How do you grip a protein surface where greasy side chains sit right beside charged ones? That was the problem posed by a tail assembly chaperone from an unclassified Caudoviricetes phage. The site was mostly helical, with strands and a loop alongside, and mixed methionine, alanine and valine with glutamate, arginine and histidine.

Here is the target: MGIGLGEVEIKLMNAAGELQPVTLKPSLRATKLLSRNEGGLMATAQQIMNLNLDTFVRVIDLGVGFTEKGKEGLDQRVYDTGLAELSAPLVRFVHILINGGKPPKDSGEVDDEGEAGGNS

And here is the starting binder, a nanobody: QVQLQESGGGLVQAGGSLRLSCAASGTLDNVVLEGWYRQAPGKEREFVATIFSSGFTLYADSVKGRFTISRDNAKNTVYLQMNSLKPEDTAVYYCAVFIETGNFSPYWGQGTQVTVSS

A model of the two together, with the target as the first chain:
């Protein structure tokens, strides 16, 4: 399974009861559409952390780019997969959208108190 | 395995401050985010604050401007500075760590009680 830069793989339950890999791809379109919701991308991330089913479905839909037919029953698939199982990868995906489609640099490896990692 | 140890809860007067700590023991590879949730008696657990591995932060509207989440990476510890506390902040506060492995399962602490008296 090849995961491109900024892409996030999740697994979704299918009609046969099997978990299938699905790739969320960052895009300007997903960013624009989620930004137009009340509270923007920040609110989207908050709603995922609050386990809001409709937000999970919307983020996955926009990340995959389902057709109208392809997204039929997506809410059931997300429910069947489990919100707890999907929360972290979805929040990571929203964070990637906030960062322009690129994985964020991990500042926690250095120092998050506002001090730069200086050599001396 | 990761184990989370919460501390800093207690009883405080309205308008006062508390600082919660969540210390992680064990190996913390591939952390995506760390955060705080709370659950008041008779209510559902709700989001409070989170900090991404990049340092980016999110807050619930009810705590914005009063609470600050931060991380000390040398100690593998996440803090929640709670200022201007209100009786409605009374709850059990839970630390959570989300690790990106083959399974994005969260790790939860056991909770610490915060009680704000009027």
């Amino acid at each position: 399974m090849g995961i491109g830069l900024g892409e996030v793989e999740i697994k979704l339950m299918n009609a046969a009861g099997e978990l299938q890999p699905v790739t969320l791809k960052p895009s300007l379109r997903a960013t624009k559409l989620l930004s137009r919701n009340e509270g923007g991308l920040m609110a989207t991330a908050q709603q995922i952390m609050n386990l809001n089913l409709d937000t999970f479905v919307r983020v996955i839909d926009l990340g995959v780019g389902f057709t109208e037919k392809g997204k039929e029953g997506l809410d059931q698939r997300v429910y069947d997969t489990g919100l707890a199982e999907l929360s972290a990868p979805l929040v990571r995906f929203v964070h990637i959208l906030i960062n322009g489609g690129k994985p964020p640099k991990d500042s926690g490896e250095v120092d998050d108190e506002g001090e730069a990692g200086g050599n001396s | 395995q990761v184990q989370l140890q919460e501390s800093g809860g207690g009883l405080v007067q309205a308008g006062g401050s508390l600082r919660l700590s969540c210390a992680a023991s064990g190996t913390l590879d591939n952390v995506v985010l760390e955060g705080w949730y709370r659950q008041a008696p008779g209510k559902e657990r709700e989001f409070v604050a989170t900090i991404f591995s990049s340092g980016f932060t999110l807050y619930a509207d009810s705590v914005k401007g009063r609470f600050t989440i931060s991380r000390d990476n040398a100690k593998n510890t996440v803090y929640l500075q709670m200022n201007s506390l209100k009786p409605e902040d009374t709850a059990v506060y839970y630390c959570a760590v989300f690790i990106e492995t083959g399974n994005f399962s969260p790790y939860w602490g056991q909770g610490t009680q915060v009680t704000v008296s009027s």

The structures and outcomes I describe were predicted by a structural model, so they are plausible but untested. Numbering runs sequentially along each chain. A script chose the swaps, always in the binder, and applied each set to the best design so far.

## Step 1: Three positions in CDR3

We began in CDR3, the third binding loop, with Phe98 to Asn, Phe104 to Tyr and Pro106 to Arg. The starting design had no reliable placement on the target, so its contacts were unknown. When binding was examined, the predicted result was a loss relative to the start. The variant could not be placed either, leaving the loss unexplained.

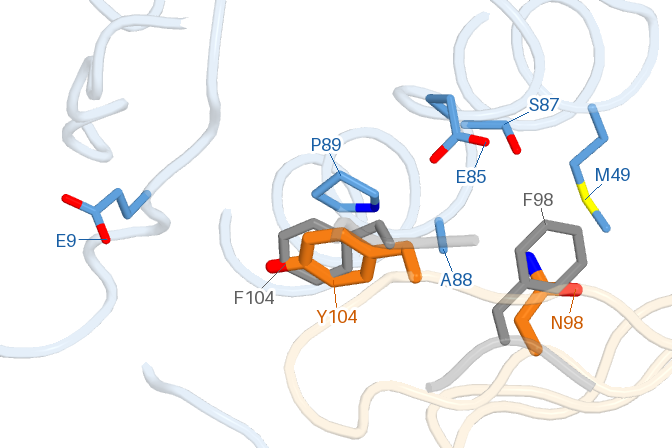
Phe104 to Tyr and Phe98 to Asn, with old side chains in gray, new ones in orange, and target residues including Glu85, Ala88 and Pro89 in blue. These views use one predicted model apiece and draw its polar contacts as dashes; the discussion ignores those that don't recur across predictions.

## Step 2: Three aromatic rings

Next came Phe52 to Leu and Tyr59 to Gln in CDR2, with Phe98 to Asn, again without known starting contacts. What these swaps did, basically, was boost predicted binding, and they were kept.

Now there was a pose. Leu52 lay against the target's Val91 and His95, Asn98 met its Ala88, and the backbone of Gln59 hydrogen-bonded to its Gln46. Shedding bulky rings may have let the loops approach the helices, though no single swap could be credited.

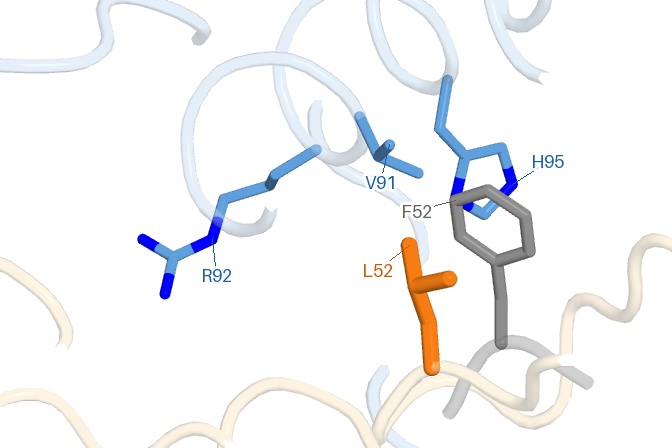
Phe52 to Leu, with target Val91, Arg92 and His95.

## Step 3: Positions 33 and 102

The swaps were Leu33 to Met in CDR1 and Gly102 to Ser in CDR3. The leucine had rested on target Ala88, while the glycine had grazed target Lys11. This variant's modelled binding outperformed the best design so far, and it took over.

Met33 kept Ala88 and also reached target Met49, whereas Ser102 made no lasting contact. A long, flexible side chain plausibly suited that nonpolar patch, but it was not tested alone.

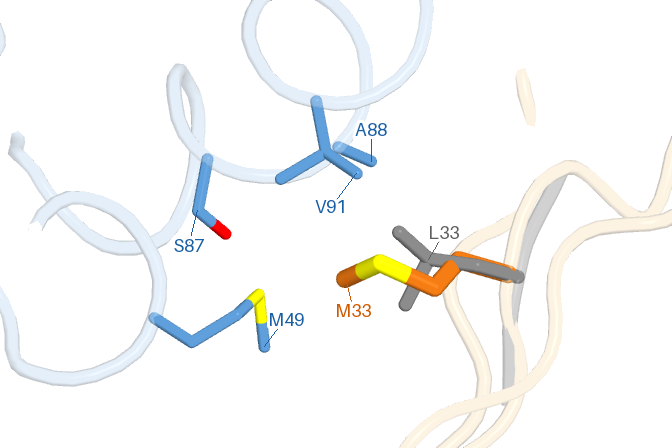
Leu33 to Met, with target Met49, Ser87, Ala88 and Val91.

## Step 4: Position 57

Then came Thr57 to Ile, at a CDR2 position that only brushed target Met42. Against the best design so far, the variant won on predicted affinity and was carried forward.

Ile57 still only brushed Met42, but the pose shifted. Binder Leu58 gained target Gln46 and Met49, and binder Phe104 gained target Val8, while Thr50, Ser53 and Ser54 in CDR2 lost contacts. So the benefit was probably indirect, through how the loop sat.

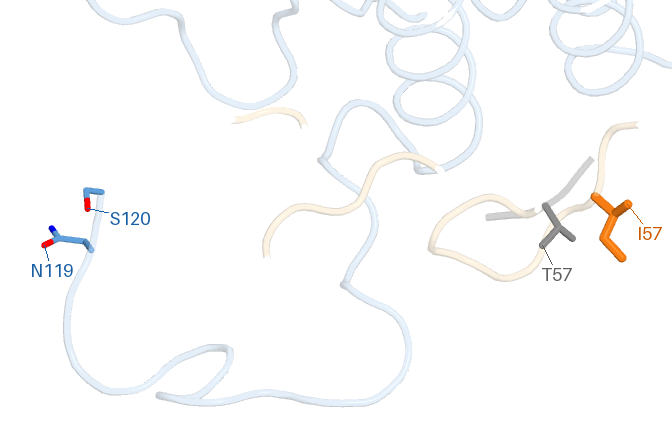
Thr57 to Ile, with target Asn119 and Ser120.

## Step 5: Positions 32, 56 and 58

This step combined Val32 to Ile in CDR1 with Phe56 to Lys and Leu58 to Tyr in CDR2. On the target, the valine had touched Arg92; the phenylalanine, Met42, His95 and Ile98; and the leucine, Ala45, Gln46 and Met49. The variant was predicted to bind far less strongly and was dropped.

No trustworthy pose remained. Putting a charge into the ring's largely greasy seat was one likely cause, although the other two swaps added bulk as well.

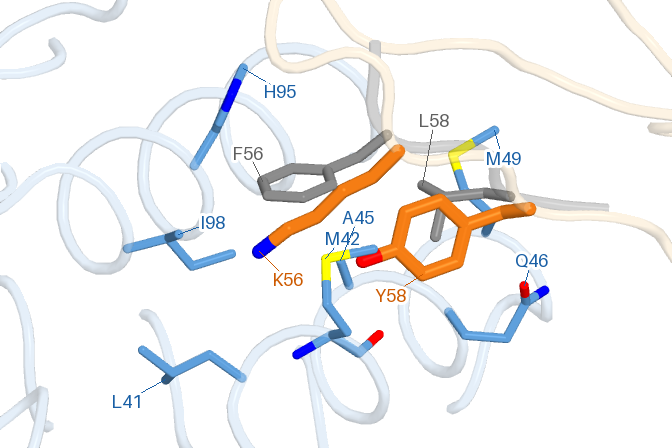
Leu58 to Tyr and Phe56 to Lys laid onto the earlier pose, with target residues including Met42, Met49, His95 and Ile98.

## Step 6: One swap in each loop

Here we had Val31 to Ile, Gln59 to Tyr and Thr101 to Ser. Val31 had skimmed target Asp106, Gln59 had its backbone bond to target Gln46, and Thr101 had no regular partner. Computed binding after these swaps was worse than that of the best design so far, so they were discarded.

Tyr59 kept the backbone bond, and the other two made no stable contact. The pose shifted and binder Leu58 lost target Gln46 and Met49, which may have outweighed contacts gained elsewhere.

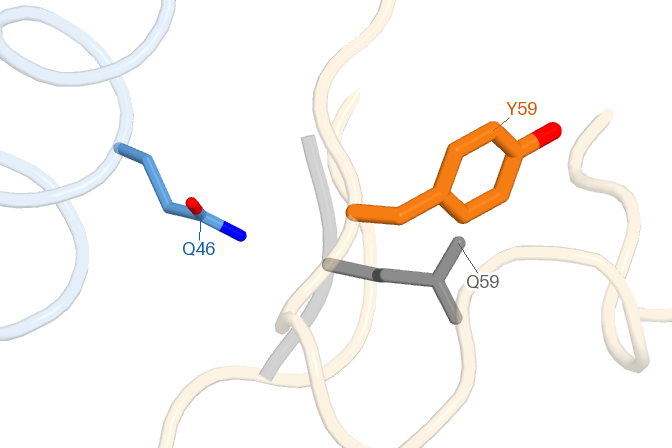
Gln59 to Tyr, with target Gln46.

## Step 7: Position 58

Leu58 to Asp put an acid where the binder had leaned on target Ala45, Gln46 and Met49. For binding, the predicted result was a loss relative to the best design so far, and leucine stayed.

The binder adopted a different pose, with Asp58 against target Ala88 and Pro89 and salt-bridged to Arg92. Presumably the original patch disfavored a buried charge, and the new ion pair did not compensate.

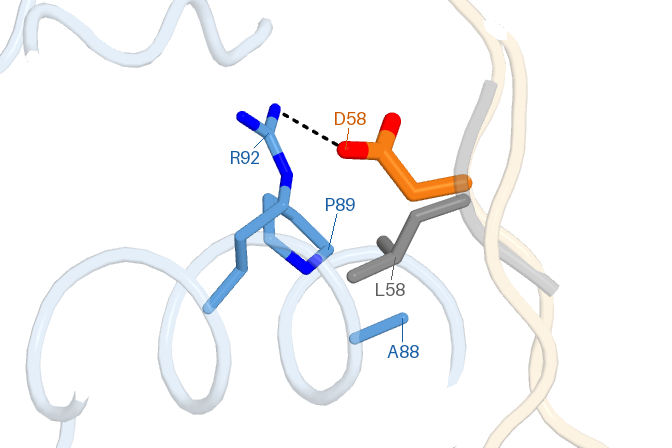
Leu58 to Asp, with the old binder laid onto the new pose beside target Ala88, Pro89 and Arg92.

## Step 8: Positions 33, 52 and 56

Next were Met33 to Arg, Leu52 to Ile and Phe56 to Leu. On the target, the methionine had covered Met49, Ala88 and Val91; the leucine, Val91 and His95; and the ring, Met42, His95 and Ile98. What this did was sharply reduce predicted binding, and nothing was kept.

The variant could not be placed with confidence. A charge amid nonpolar contacts, altered branching or the missing ring could each have spoiled the fit.

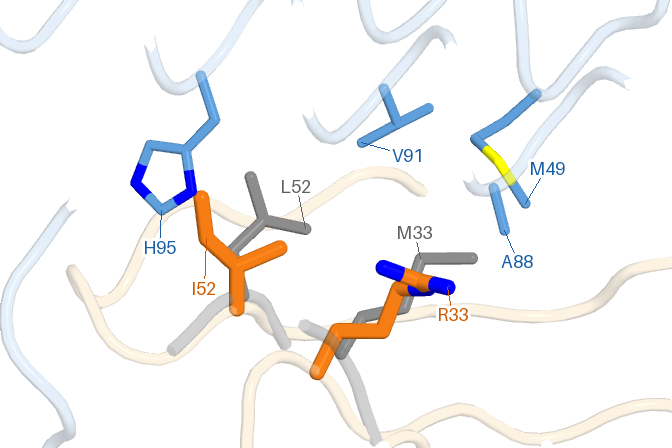
Met33 to Arg and Leu52 to Ile laid onto the earlier pose, with target Met49, Ala88, Val91 and His95.

## Step 9: Positions 58, 104 and 106

Now came Leu58 to Ile, Phe104 to Tyr and Pro106 to Arg. Leu58 had sat on target Ala45, Gln46 and Met49, and Phe104 on target Val8, Ala88, Pro89 and Arg92; Pro106 had no consistent partner. The variant's predicted binding outperformed the best design so far, and all three were adopted.

In a shifted pose, Ile58 added target Val91, and Arg106 met target Ala84. Tyr104 hydrogen-bonded to the backbone of target Lys11 and lay against Glu85, Leu86 and Pro89. The two CDR3 swaps had been part of the loss in step 1, so any benefit probably depended on the surrounding design.

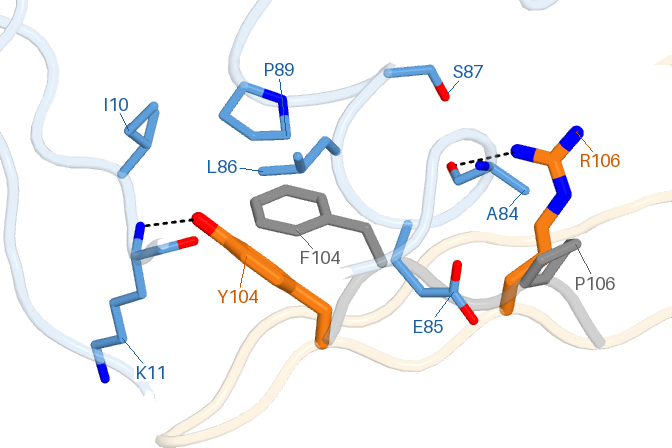
Phe104 to Tyr and Pro106 to Arg, with the old binder laid onto the new pose beside target residues including Lys11, Ala84, Glu85 and Pro89.

## Step 10: Position 104

Tyr104 to Gln replaced the ring that had linked target Lys11 with Glu85, Leu86 and Pro89. Against the best design so far, it lost on computed affinity, and tyrosine remained.

Gln104 still touched Glu85 and Pro89, but gave up Leu86 and the hydrogen bond. Polarity alone apparently could not replace tyrosine's reach and flat surface.

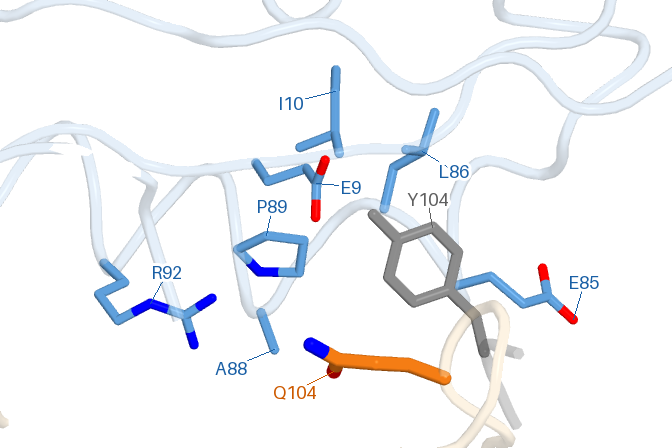
Tyr104 to Gln, with target residues including Glu85, Leu86 and Pro89.

## Step 11: Positions 56, 59 and 104

The swaps were Phe56 to Tyr, Gln59 to Asp and Tyr104 to Ile. The old residues had engaged, respectively, the target's Met42, His95 and Ile98 patch, its Gln46, and the surface between its Lys11 and Pro89. The variant was expected to bind much less strongly and was set aside.

Asp59 preserved the backbone bond. Tyr56 traded target Met42 and Ile98 for Val91, and Ile104 held only target Pro89. Disturbing both aromatic contacts probably accounted for the drop.

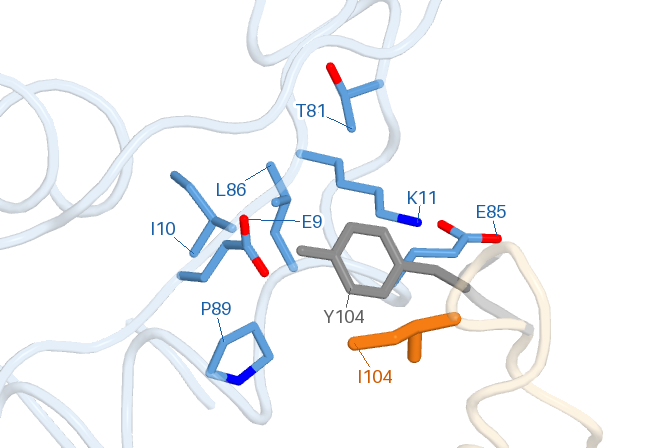
Tyr104 to Ile, with target residues including Lys11, Glu85, Leu86 and Pro89.

## Step 12: Positions 52, 56 and 100

Then we had Leu52 to Ile, Phe56 to Val and, in CDR3, Glu100 to Tyr. Leu52 had touched target Val91 and Arg92, Phe56 had occupied its usual patch, and Glu100 had formed a salt bridge with that arginine. Modelled binding afterwards was far worse than that of the best design so far, which stood.

No dependable pose emerged. Tyrosine could not supply the negative charge, and valine offered much less surface than phenylalanine; either might have mattered.

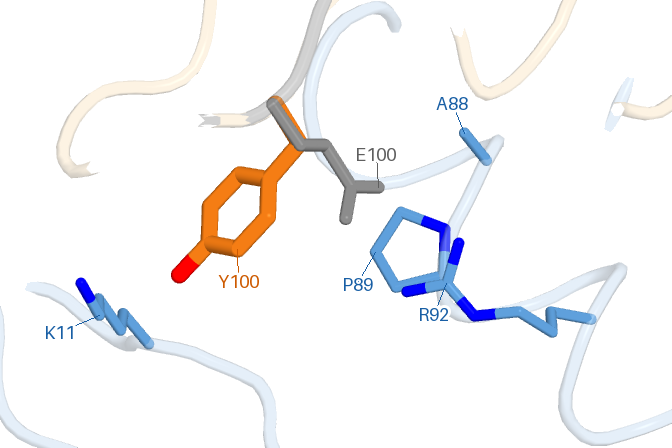
Glu100 to Tyr laid onto the earlier pose, with target Lys11, Ala88, Pro89 and Arg92.

## Step 13: Revisiting 33, 52 and 56

This time it was Met33 to Phe, Leu52 to Met and Phe56 to Tyr. Met33 had contacted target Met49, Ser87 and Ala88, with the other two seated as before. The predicted result for binding was a large loss relative to the best design so far, and the swaps were rejected.

Phe33 lost Ser87, Met52 exchanged target Arg92 for His95, and Tyr56 kept the old ring's partners. Elsewhere, binder Asn98 lost target Ala84 and Ala88, and binder Ile58 lost Val91, suggesting that extra bulk had unsettled the interface.

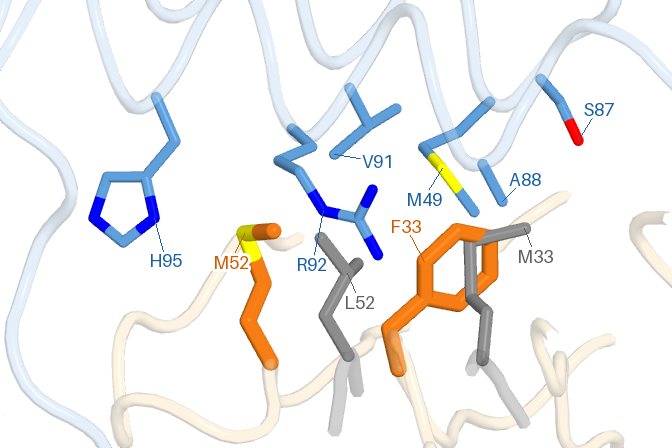
Met33 to Phe and Leu52 to Met, with target residues including Met49, Ala88, Val91 and His95.

## Step 14: Positions 59, 99 and 101

Next came Gln59 to Tyr, Ile99 to Leu and Thr101 to Ser. Only Gln59 had made a persistent contact, its backbone bond to target Gln46. What these swaps did was boost predicted binding, and they were retained.

Their own contacts were unchanged and did not explain the gain. Elsewhere, binder Val32, Ser54 and Phe56 picked up target Arg92, His95 and Ala45, respectively, while other contacts disappeared. Two of these swaps had featured in the loss at step 6, so context or the accompanying swap probably mattered.

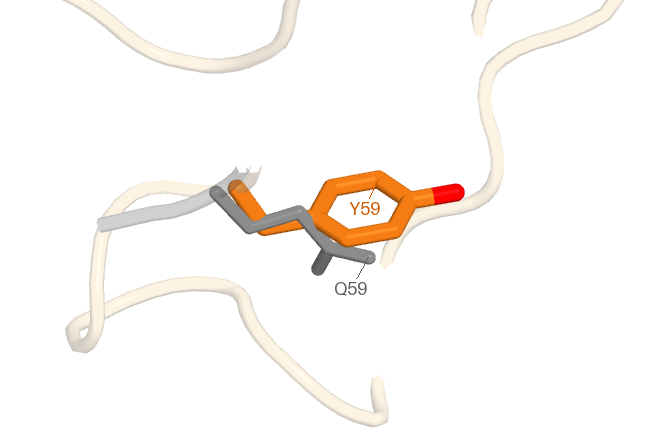
Gln59 to Tyr, with no target residue near enough to draw.

## Step 15: Position 55

Gly55 to Leu added a side chain at a CDR2 position with no sustained target contact. The variant's computed binding greatly underperformed the best design so far, so glycine stayed.

Leu55 found no partner either, but the pose shifted and neighboring Ser54 lost its hydrogen bond to target His95. Glycine permits backbone angles that other residues resist, and this loop may have needed them.

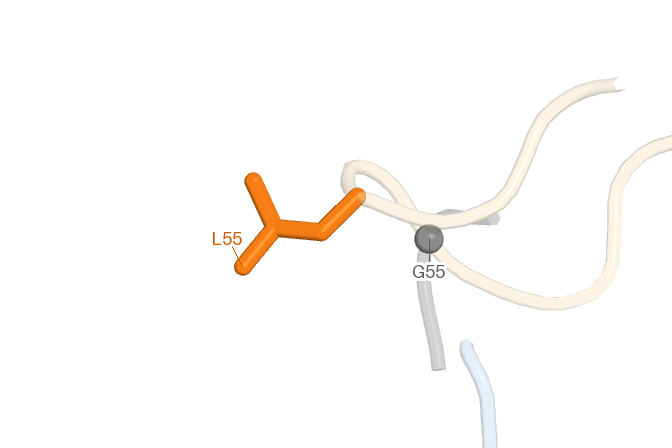
Gly55 to Leu, with the old binder laid onto the new pose and no target residue near enough to draw.

## Step 16: Positions 50, 55 and 103

Here the swaps were Thr50 to Trp and Gly55 to Thr in CDR2, and Asn103 to Trp in CDR3. Thr50 had touched target Met49, Gly55 had no partner, and Asn103 had rested on target Lys11, hydrogen-bonding to its backbone. Against the best design so far, the variant lost heavily on predicted affinity and was dropped.

Trp50 kept Met49, while Trp103 spread over target Glu9, Ile10, Lys11 and Pro89 without the hydrogen bond. The pose shifted, and binder Met33 lost Met49 and Ser87. Crowding may have contributed, but step 15 suggested that losing glycine could suffice.

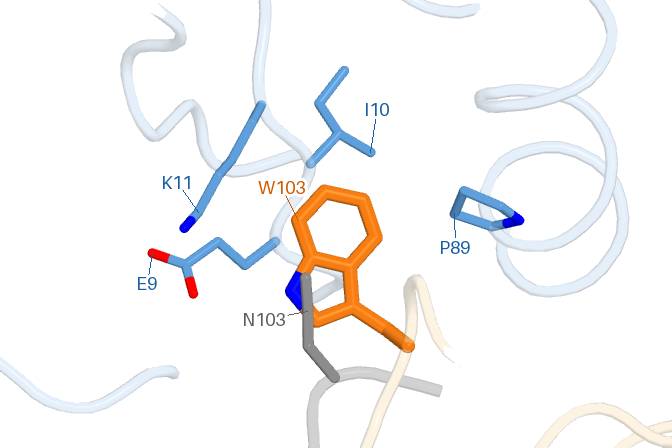
Asn103 to Trp, with the old binder laid onto the new pose beside target Glu9, Ile10, Lys11 and Pro89.

## What the target wanted

The overall best came from step 14, with a confidently modelled interface and far better predicted binding than the start.

Its sequence was: QVQLQESGGGLVQAGGSLRLSCAASGTLDNVVMEGWYRQAPGKEREFVATILSSGFIIYADSVKGRFTISRDNAKNTVYLQMNSLKPEDTAVYYCAVNLESSNYSRYWGQGTQVTVSS

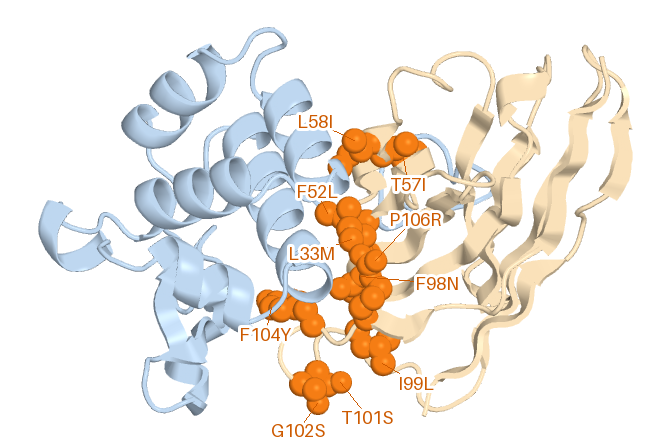
The final complex, with the target in pale blue, the binder in pale orange, and side chains that differ from the start as orange spheres.

So what should you take home? The predictions favored a nonpolar core against the target's helices: flexible Met33, aliphatic Leu52 and Ile58, and the plain ring of Phe56 on target Met42, Ala45, His95 and Ile98. Every variant that replaced that ring fared far worse, though it was never changed alone.

Around the core, they favored well-placed polar groups. Binder Glu100 paired with target Arg92, while binder Ser54 and Arg106 hydrogen-bonded to target His95 and Ser87. Binder Asn98, Asn103 and Tyr104 bonded to the target's backbone at Ala84, Lys11 and, in the final model, Glu9.

The single swaps gave the clearest advice, favoring isoleucine over threonine at binder position 57, glycine at 55, a nonpolar side chain at 58 and tyrosine at 104. More tentatively, the predictions argued against charges in the core and large added rings, and against assuming that a residue without contacts was free to change.